Designing a minibinder against acylphosphatase

The target is acylphosphatase from Nitrososphaerota: MTNQRVRLFVTGRVQGVFFRQSLKAKSIQNNVFGWVKNLPDGRVECVLEGTGDNVSKLVKWAHVGPANSIVENVEIHDEEFNNEFSKFDVLY

The starting binder has 70 residues: QRLFRSDAERRALARFIRFIVERLRAGLSWEEAVGRVDRAERRGVRFPRLTDAQERFVDEQARAVLEARR

Predicted starting complex, target first:
Amino acid sequence: MTNQRVRLFVTGRVQGVFFRQSLKAKSIQNNVFGWVKNLPDGRVECVLEGTGDNVSKLVKWAHVGPANSIVENVEIHDEEFNNEFSKFDVLY
Amino acid sequence: QRLFRSDAERRALARFIRFIVERLRAGLSWEEAVGRVDRAERRGVRFPRLTDAQERFVDEQARAVLEARR
Repeated sequence: MTNQRVRLFVTGRVQGVFFRQSLKAKSIQNNVFGWVKNLPDGRVECVLEGTGDNVSKLVKWAHVGPANSIVENVEIHDEEFNNEFSKFDVLY
Repeated sequence: QRLFRSDAERRALARFIRFIVERLRAGLSWEEAVGRVDRAERRGVRFPRLTDAQERFVDEQARAVLEARR
């Protein structure tokens, strides 16, 4: 069992479609913690911490997104796991 | 940022919130309610693209409804 931390940048029709709120719900279901926010340039940025298997599920979901979204690209940046988070926040 | 700039925008946001809240009160999950937005748009219903402030407001309303169902 490995622990993983990733930072994602999601490009597409991903703001104003509840991408952040949907990611939160999915992350909590899979014991993945961190945060998600909208960027001024139209992208969504998030940090995900959890087991490698569970983080992989969220990364896979991020390529699809919620209904009414169009995900064009997901940039994935591996980071050192820090066990930093005990909850998942949508940042406004 | 202001929640809306015009009466037309205010009415559009109110209609959108009503749509979501009604489905949540009927027992749908948040994901199911959002899926209903997509389905309605495919039938020709027009919903606004939300600003960050509007999305936050909708999220707050939805959360309140879900908590009240408990």

The site includes a target loop running from Gln15 to Phe18 and the following helix, which bears Arg20, Gln21, Ser22, Lys24, Ala25, Lys26 and Gln29. Around them lie the target's Arg13, Asn38 and Tyr92 and its loop from Pro66 to Asn68. At the start, binder Phe16, Trp30, Leu50, Glu55 and Val58 gather around target Phe18, while binder Asp52 and Glu55 form salt bridges with target Arg20.

Structures and outcomes here are computed, not measured, so every verdict on binding is a prediction from a modeled interface. Each trial edits the reference, which is the best design so far and initially the starting binder.

Trial 1. Problem: Is Arg10Phe predicted to leave the target bound more firmly than the reference does? Solution: No, about as firmly. Position 10, in the binder's first helix, makes no lasting contact with the target as either arginine or phenylalanine, so the new ring apparently has nothing to rest against. The edit is not kept.

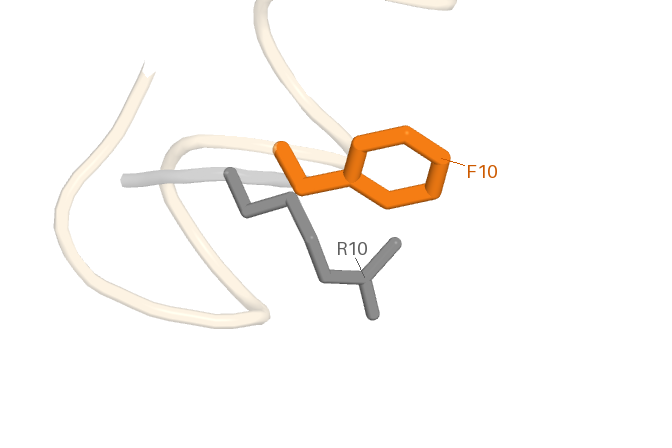
Arg10Phe, with the old side chain gray and the new one orange; target residues, blue in close-ups, are too distant to be drawn here. Here and below, any dashes link polar atoms that lie close in one sampled model; the text counts only contacts that most of the models share.

Trial 2. Problem: True or false: relative to the reference, Glu41Leu is predicted to favor binding. Solution: True, by a large margin. In the binder's second helix, glutamate only grazes target Asn68, whereas leucine settles against both Ala67 and Asn68. A nonpolar side chain probably suits this loop because it can be covered without the cost of stripping water from a charge. Elsewhere, binder Ile20 reaches target Phe18 and binder Glu31 reaches target Ala25 and Ile28, although binder Asp38 and Glu55 lose contacts with target Ala67 and Val17, respectively. This design becomes the reference.

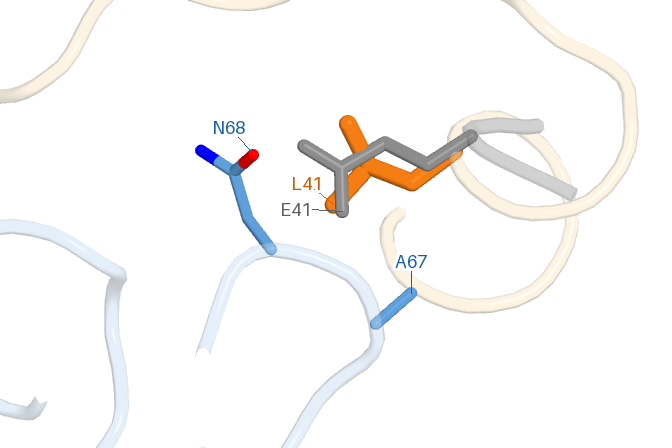
Glu41Leu beside target Ala67 and Asn68, with the old binder laid onto the new pose.

Trial 3. Problem: Does Glu55Asp sacrifice predicted binding strength? Solution: No, predicted strength improves. Glutamate, in the binder's third helix, touches target Gly16 and Phe18 and hydrogen-bonds to the latter's backbone. Aspartate gives these up but keeps the salt bridge to target Arg20, hydrogen-bonds to target Gln21 and Tyr92, and leans on that tyrosine. Being one carbon shorter seems to place the acid better among these polar partners. Binder Asp59 also gains a salt bridge to target Lys24, though binder Arg63 now sits near that like charge. The edit joins Glu41Leu in the reference.

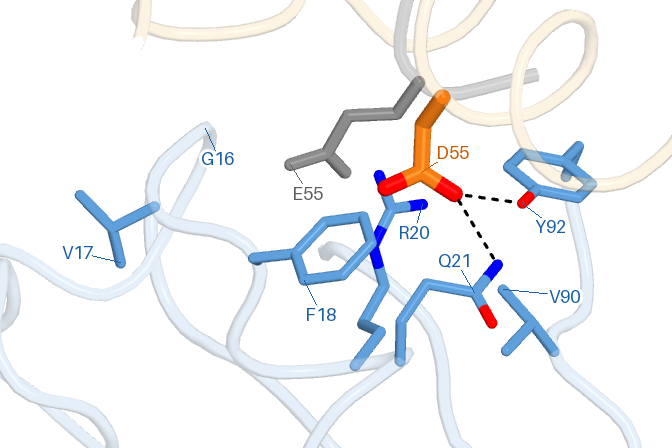
Glu55Asp among target Gly16, Phe18, Arg20, Gln21 and Tyr92.

Trial 4. Problem: True or false: with Arg49Leu, the binder is no longer expected to bind as well as the reference. Solution: False; it is expected to bind about as well. This binder loop arginine touches target Arg13 and Val17 and hydrogen-bonds to the backbone of target Gln15. Leucine merely brushes target Gly16 and Val17. Relief from the repulsion between the two arginines may offset the lost contacts. The reference stands.

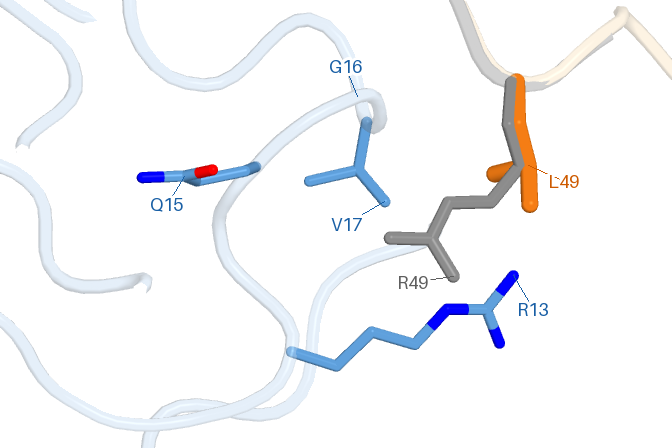
Arg49Leu with target Arg13, Gln15, Gly16 and Val17.

Trial 5. Problem: Can you tell whether Val34Ala makes this a weaker binder in the model? Solution: Yes, it is predicted to be far weaker. Valine, in the binder's second helix, nestles against target Phe18, Ser22 and Ala25, while alanine scarcely reaches Phe18 and Ala25. Binder Leu50 and Val58 also lose target Phe18, although binder Val37 gains it, suggesting that the smaller side chain unsettles the packing around the ring. Valine stays.

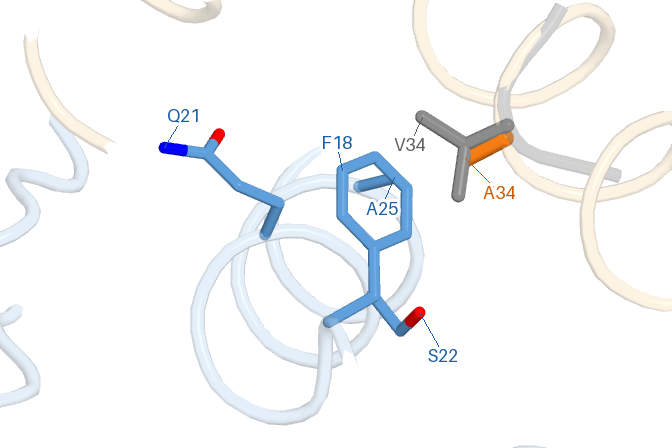
Val34Ala with target Phe18, Gln21, Ser22 and Ala25.

Trial 6. Problem: Would you expect Val34His to leave the target bound more firmly than the reference does? Solution: No, the prediction is much less firmly. Histidine trades valine's contacts for one with target Gln21. Binder Trp30 loses target Phe18, and binder Asp55 loses its hydrogen bond to target Tyr92. Taken with alanine, this suggests a space suited to a modest nonpolar side chain. The edit is dropped.

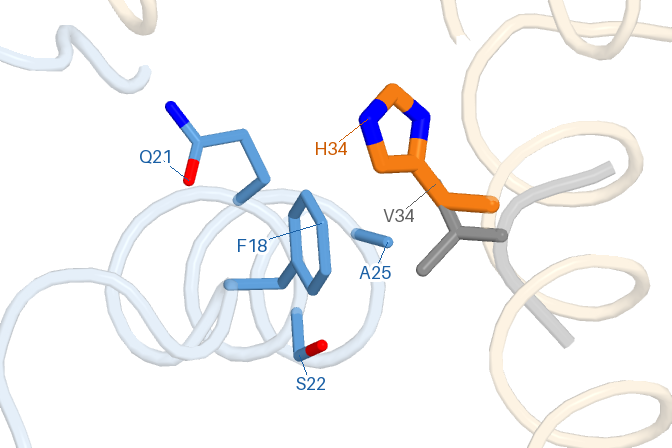
Val34His with target Phe18, Gln21, Ser22 and Ala25.

Trial 7. Problem: True or false: relative to the reference, Glu31Leu would favor modeled binding. Solution: False; modeled binding is essentially unaffected. From the binder's second helix, glutamate lies against target Ala25, Ile28 and Gln29, and leucine against Ala25, Lys26 and Gln29. Either seems to cover this stretch of target helix adequately. The reference keeps glutamate.

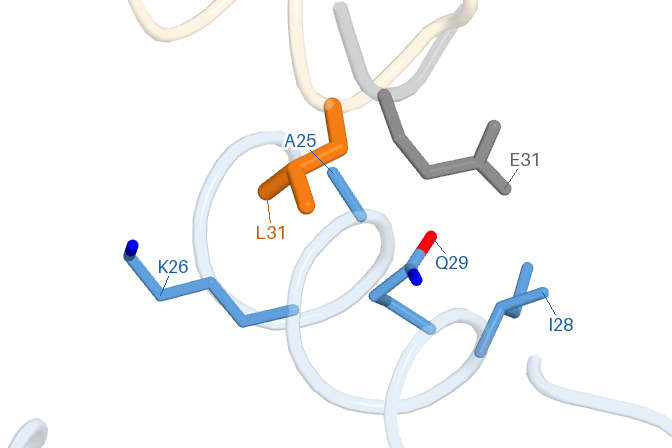
Glu31Leu with target Ala25, Lys26, Ile28 and Gln29.

Trial 8. Problem: Does Trp30Met sacrifice computed binding strength? Solution: No, computed strength improves. Tryptophan, in the binder's second helix, contacts target Phe18 and Gln21; methionine keeps Phe18 and exchanges Gln21 for Ala25. Binder Asp38 gains contact with target Pro66 and binder Asp55 fits closer against target Arg20, while binder Val34 loses target Ala25. The slimmer, flexible side chain may let the surfaces settle together better. The edit is carried forward into the reference.

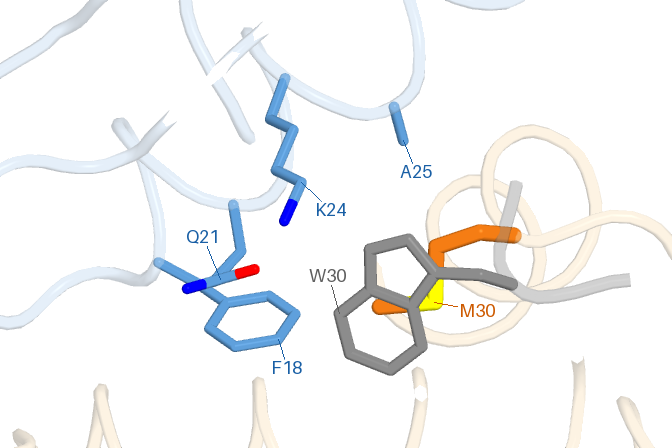
Trp30Met with target Phe18, Gln21, Lys24 and Ala25.

Trial 9. Problem: True or false: with Asp55Glu, the binder is no longer predicted to bind as well as the reference. Solution: True, it is predicted to bind less well. Restoring glutamate preserves the salt bridge to target Arg20 but forfeits the hydrogen bonds to target Gln21 and Tyr92. Binder Met30 also loses target Phe18 and Ala25. Since the charge is unchanged, length again looks decisive. Aspartate stays.

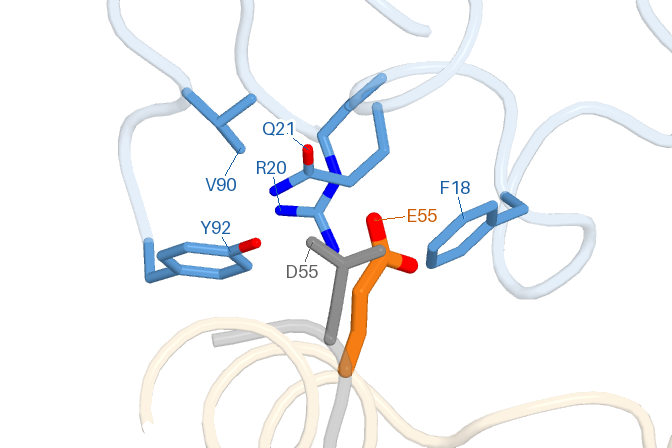
Asp55Glu with target Phe18, Arg20, Gln21 and Tyr92.

Trial 10. Problem: Might Phe16Arg make this a weaker binder in the model? Solution: Yes, a far weaker one is predicted. Phenylalanine reaches from the binder's first helix to target Phe18. With arginine, the binder cannot be placed reliably, so there are no new contacts to interpret. A charge is plausibly unwelcome in this nonpolar cluster. The reference is unchanged.

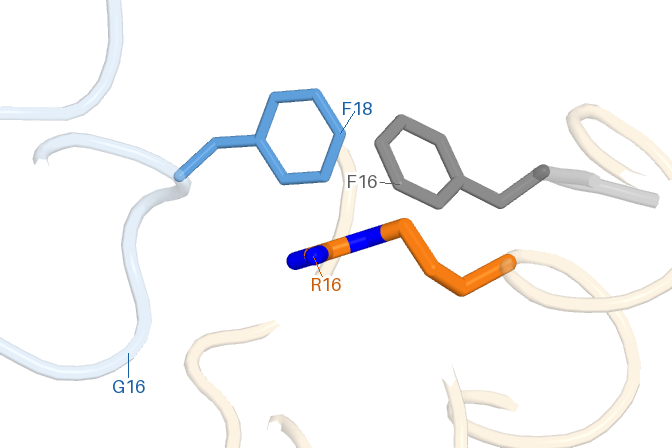
Phe16Arg with target Gly16 and Phe18.

Trial 11. Problem: Do you think Arg49Asp leaves the modeled target bound more firmly than the reference does? Solution: No, about as firmly in the model. Aspartate turns the like-charge encounter with target Arg13 into a salt bridge, but loses the hydrogen bond to the backbone of target Gln15. These effects may cancel, or this loop position may simply contribute little. Arginine stays.

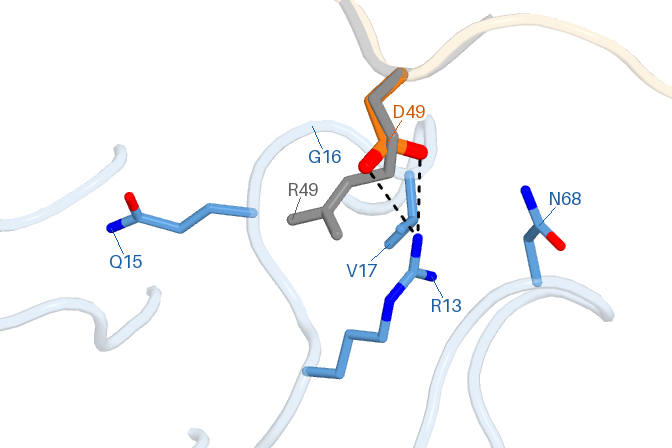
Arg49Asp with target Arg13, Gln15, Gly16, Val17 and Asn68.

Trial 12. Problem: True or false: relative to the reference, Phe16Gly is expected to favor binding. Solution: False; it is expected to disfavor binding greatly. Glycine removes the side chain that meets target Phe18, and no dependable arrangement of the complex emerges. It could both leave a cavity and loosen the binder's first helix. The edit is discarded.

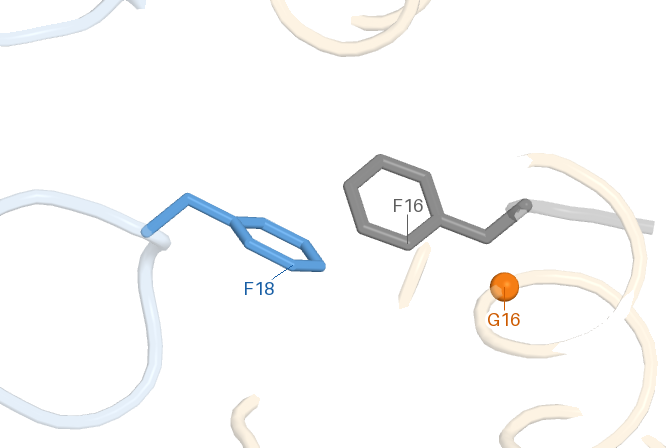
Phe16Gly with target Phe18.

Trial 13. Problem: Does Phe16Leu sacrifice predicted binding strength? Solution: Yes, a great deal of predicted strength is lost. Leucine is nonpolar but makes only glancing contact with target Phe18. Binder Met30 loses that ring as binder Val34 gains it, and binder Asp38 loses target Pro66. Hydrophobicity alone appears insufficient without phenylalanine's reach and shape. The reference stands.

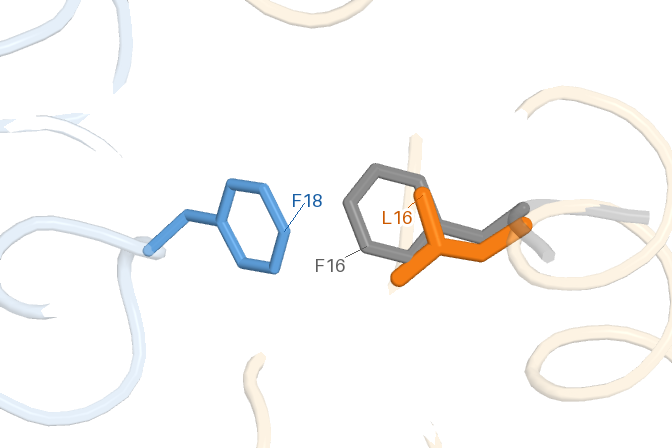
Phe16Leu with target Phe18.

Trial 14. Problem: True or false: with Val34Ser, the modeled binder no longer binds as well as the reference. Solution: True, it binds less well in the model. In the current reference, valine rests against target Ser22; serine only skims target Phe18, Ser22 and Ala25. Small and polar, it probably fills the space poorly, and it gains no hydrogen bond to the target in return. Valine is retained.

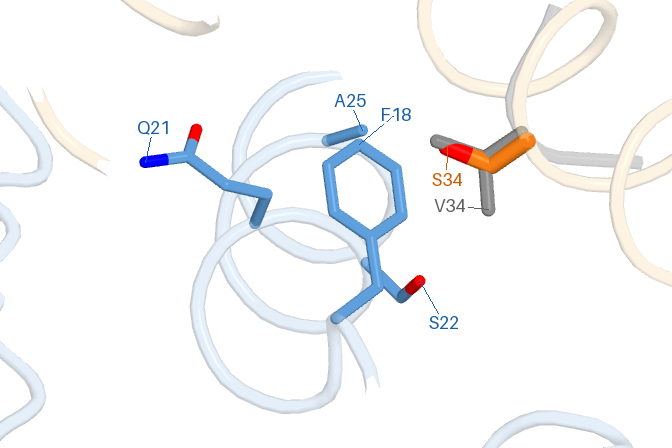
Val34Ser with target Phe18, Gln21, Ser22 and Ala25.

Trial 15. Problem: Can you say whether Arg42Ala is predicted to make a weaker binder? Solution: Not weaker; the prediction is roughly equivalent. Arginine, in the binder's second helix, touches target Ala67, while alanine has no persistent partner on the target. That contact therefore seems dispensable. The edit is not adopted.

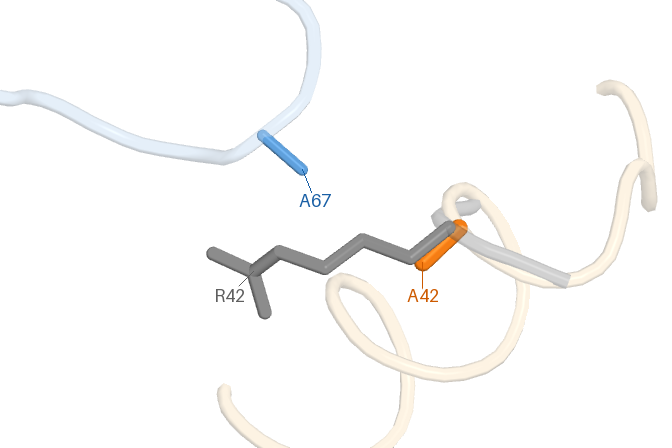
Arg42Ala with target Ala67.

Trial 16. Problem: Is Phe16His expected to leave the target bound more firmly than the reference does? Solution: No, far less firmly, by prediction. Histidine still meets target Phe18, so that contact alone does not explain the result. Binder Met30 cedes target Phe18 and Ala25 to binder Val34, and binder Glu31 loses target Lys26. A smaller, more polar ring may support the cluster poorly. Phenylalanine stays.

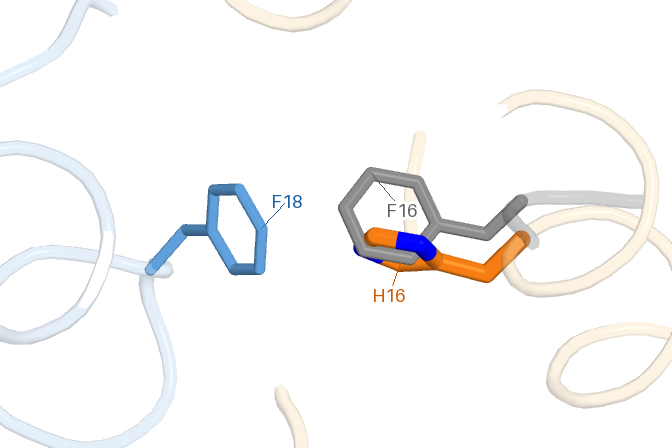
Phe16His with target Phe18.

Trial 17. Problem: True or false: relative to the reference, Leu3Arg would favor computed binding. Solution: False; computed binding is about the same. Position 3 lies in a loop near the binder's amino terminus, where neither side chain engages the target steadily, which probably explains the indifference. The reference is unchanged.

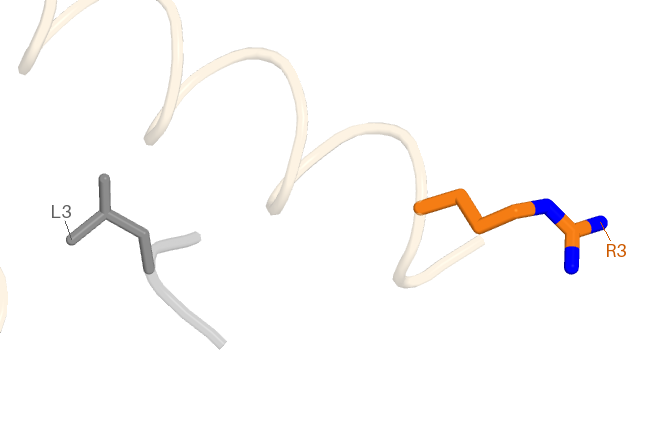
Leu3Arg, with the old binder laid onto the new pose and no target residue near enough to draw.

Trial 18. Problem: Does Asp38Ser sacrifice modeled binding strength? Solution: Yes, modeled strength falls sharply. Aspartate, in the binder's second helix, fits against target Pro66 and Ala67 and hydrogen-bonds to the Ala67 backbone. Serine hardly reaches either and loses the bond, so it is probably too short to anchor this loop. Binder Met30 also loses target Phe18. Aspartate is retained.

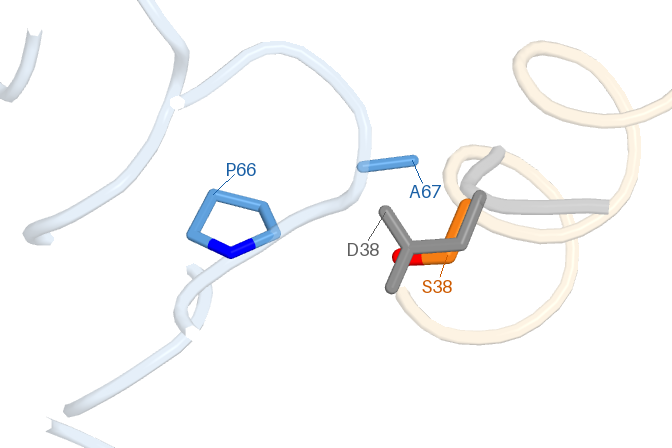
Asp38Ser with target Pro66 and Ala67.

Trial 19. Problem: Would Asp59His make this a weaker binder in the model? Solution: Yes, it is predicted to be much weaker. From the binder's third helix, both side chains touch and hydrogen-bond to target Gln21. Histidine, however, only rests against target Lys24, where aspartate forms a salt bridge. Losing that charge pairing is the likely cost, even though binder Arg63 no longer sits close to the lysine. The edit is dropped.

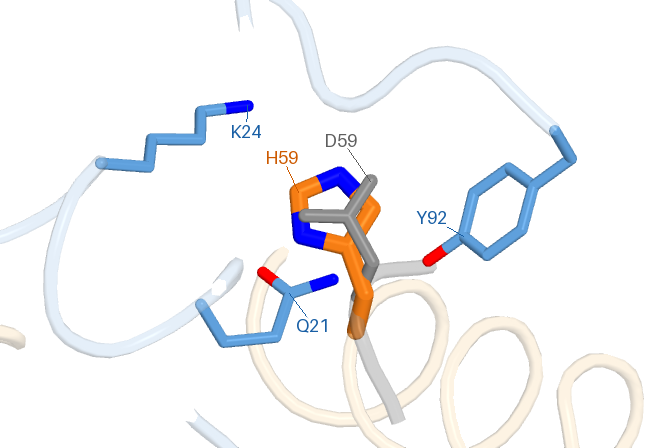
Asp59His with target Gln21, Lys24 and Tyr92.

The best design overall carries Trp30Met/Glu41Leu/Glu55Asp and is predicted to bind far better than the start: QRLFRSDAERRALARFIRFIVERLRAGLSMEEAVGRVDRALRRGVRFPRLTDAQDRFVDEQARAVLEARR

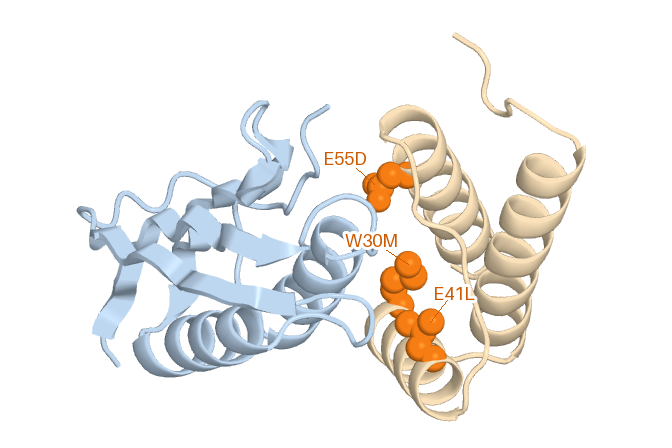
The final complex, with the target pale blue, the binder pale orange and the side chains of Trp30Met/Glu41Leu/Glu55Asp as orange spheres.

The predictions favor a closely fitted nonpolar cradle for target Phe18, formed by binder Phe16, Ile20, Met30, Leu50 and Val58. Binder position 16 does best with phenylalanine, as arginine, glycine, leucine and histidine all fare far worse. Methionine is preferred to tryptophan at 30, and nearby at 34 valine is preferred to the smaller alanine and serine or the bulkier histidine.

Beside this cradle, the predictions favor short acids on the binder: Asp55 for target Arg20, Gln21 and Tyr92, and Asp59 for target Gln21 and Lys24. Binder Asp52 also pairs with target Arg20, though no trial tests it. At the target's Pro66 and Ala67, they favor binder Asp38 for its backbone hydrogen bond, with nonpolar Leu41 alongside. Changes to avoid are lengthening the acid at 55, giving up the acids at 38 or 59, and returning to glutamate at 41. The edits tried at binder positions 3, 10, 31, 42 and 49 make little predicted difference, even when one adds a salt bridge.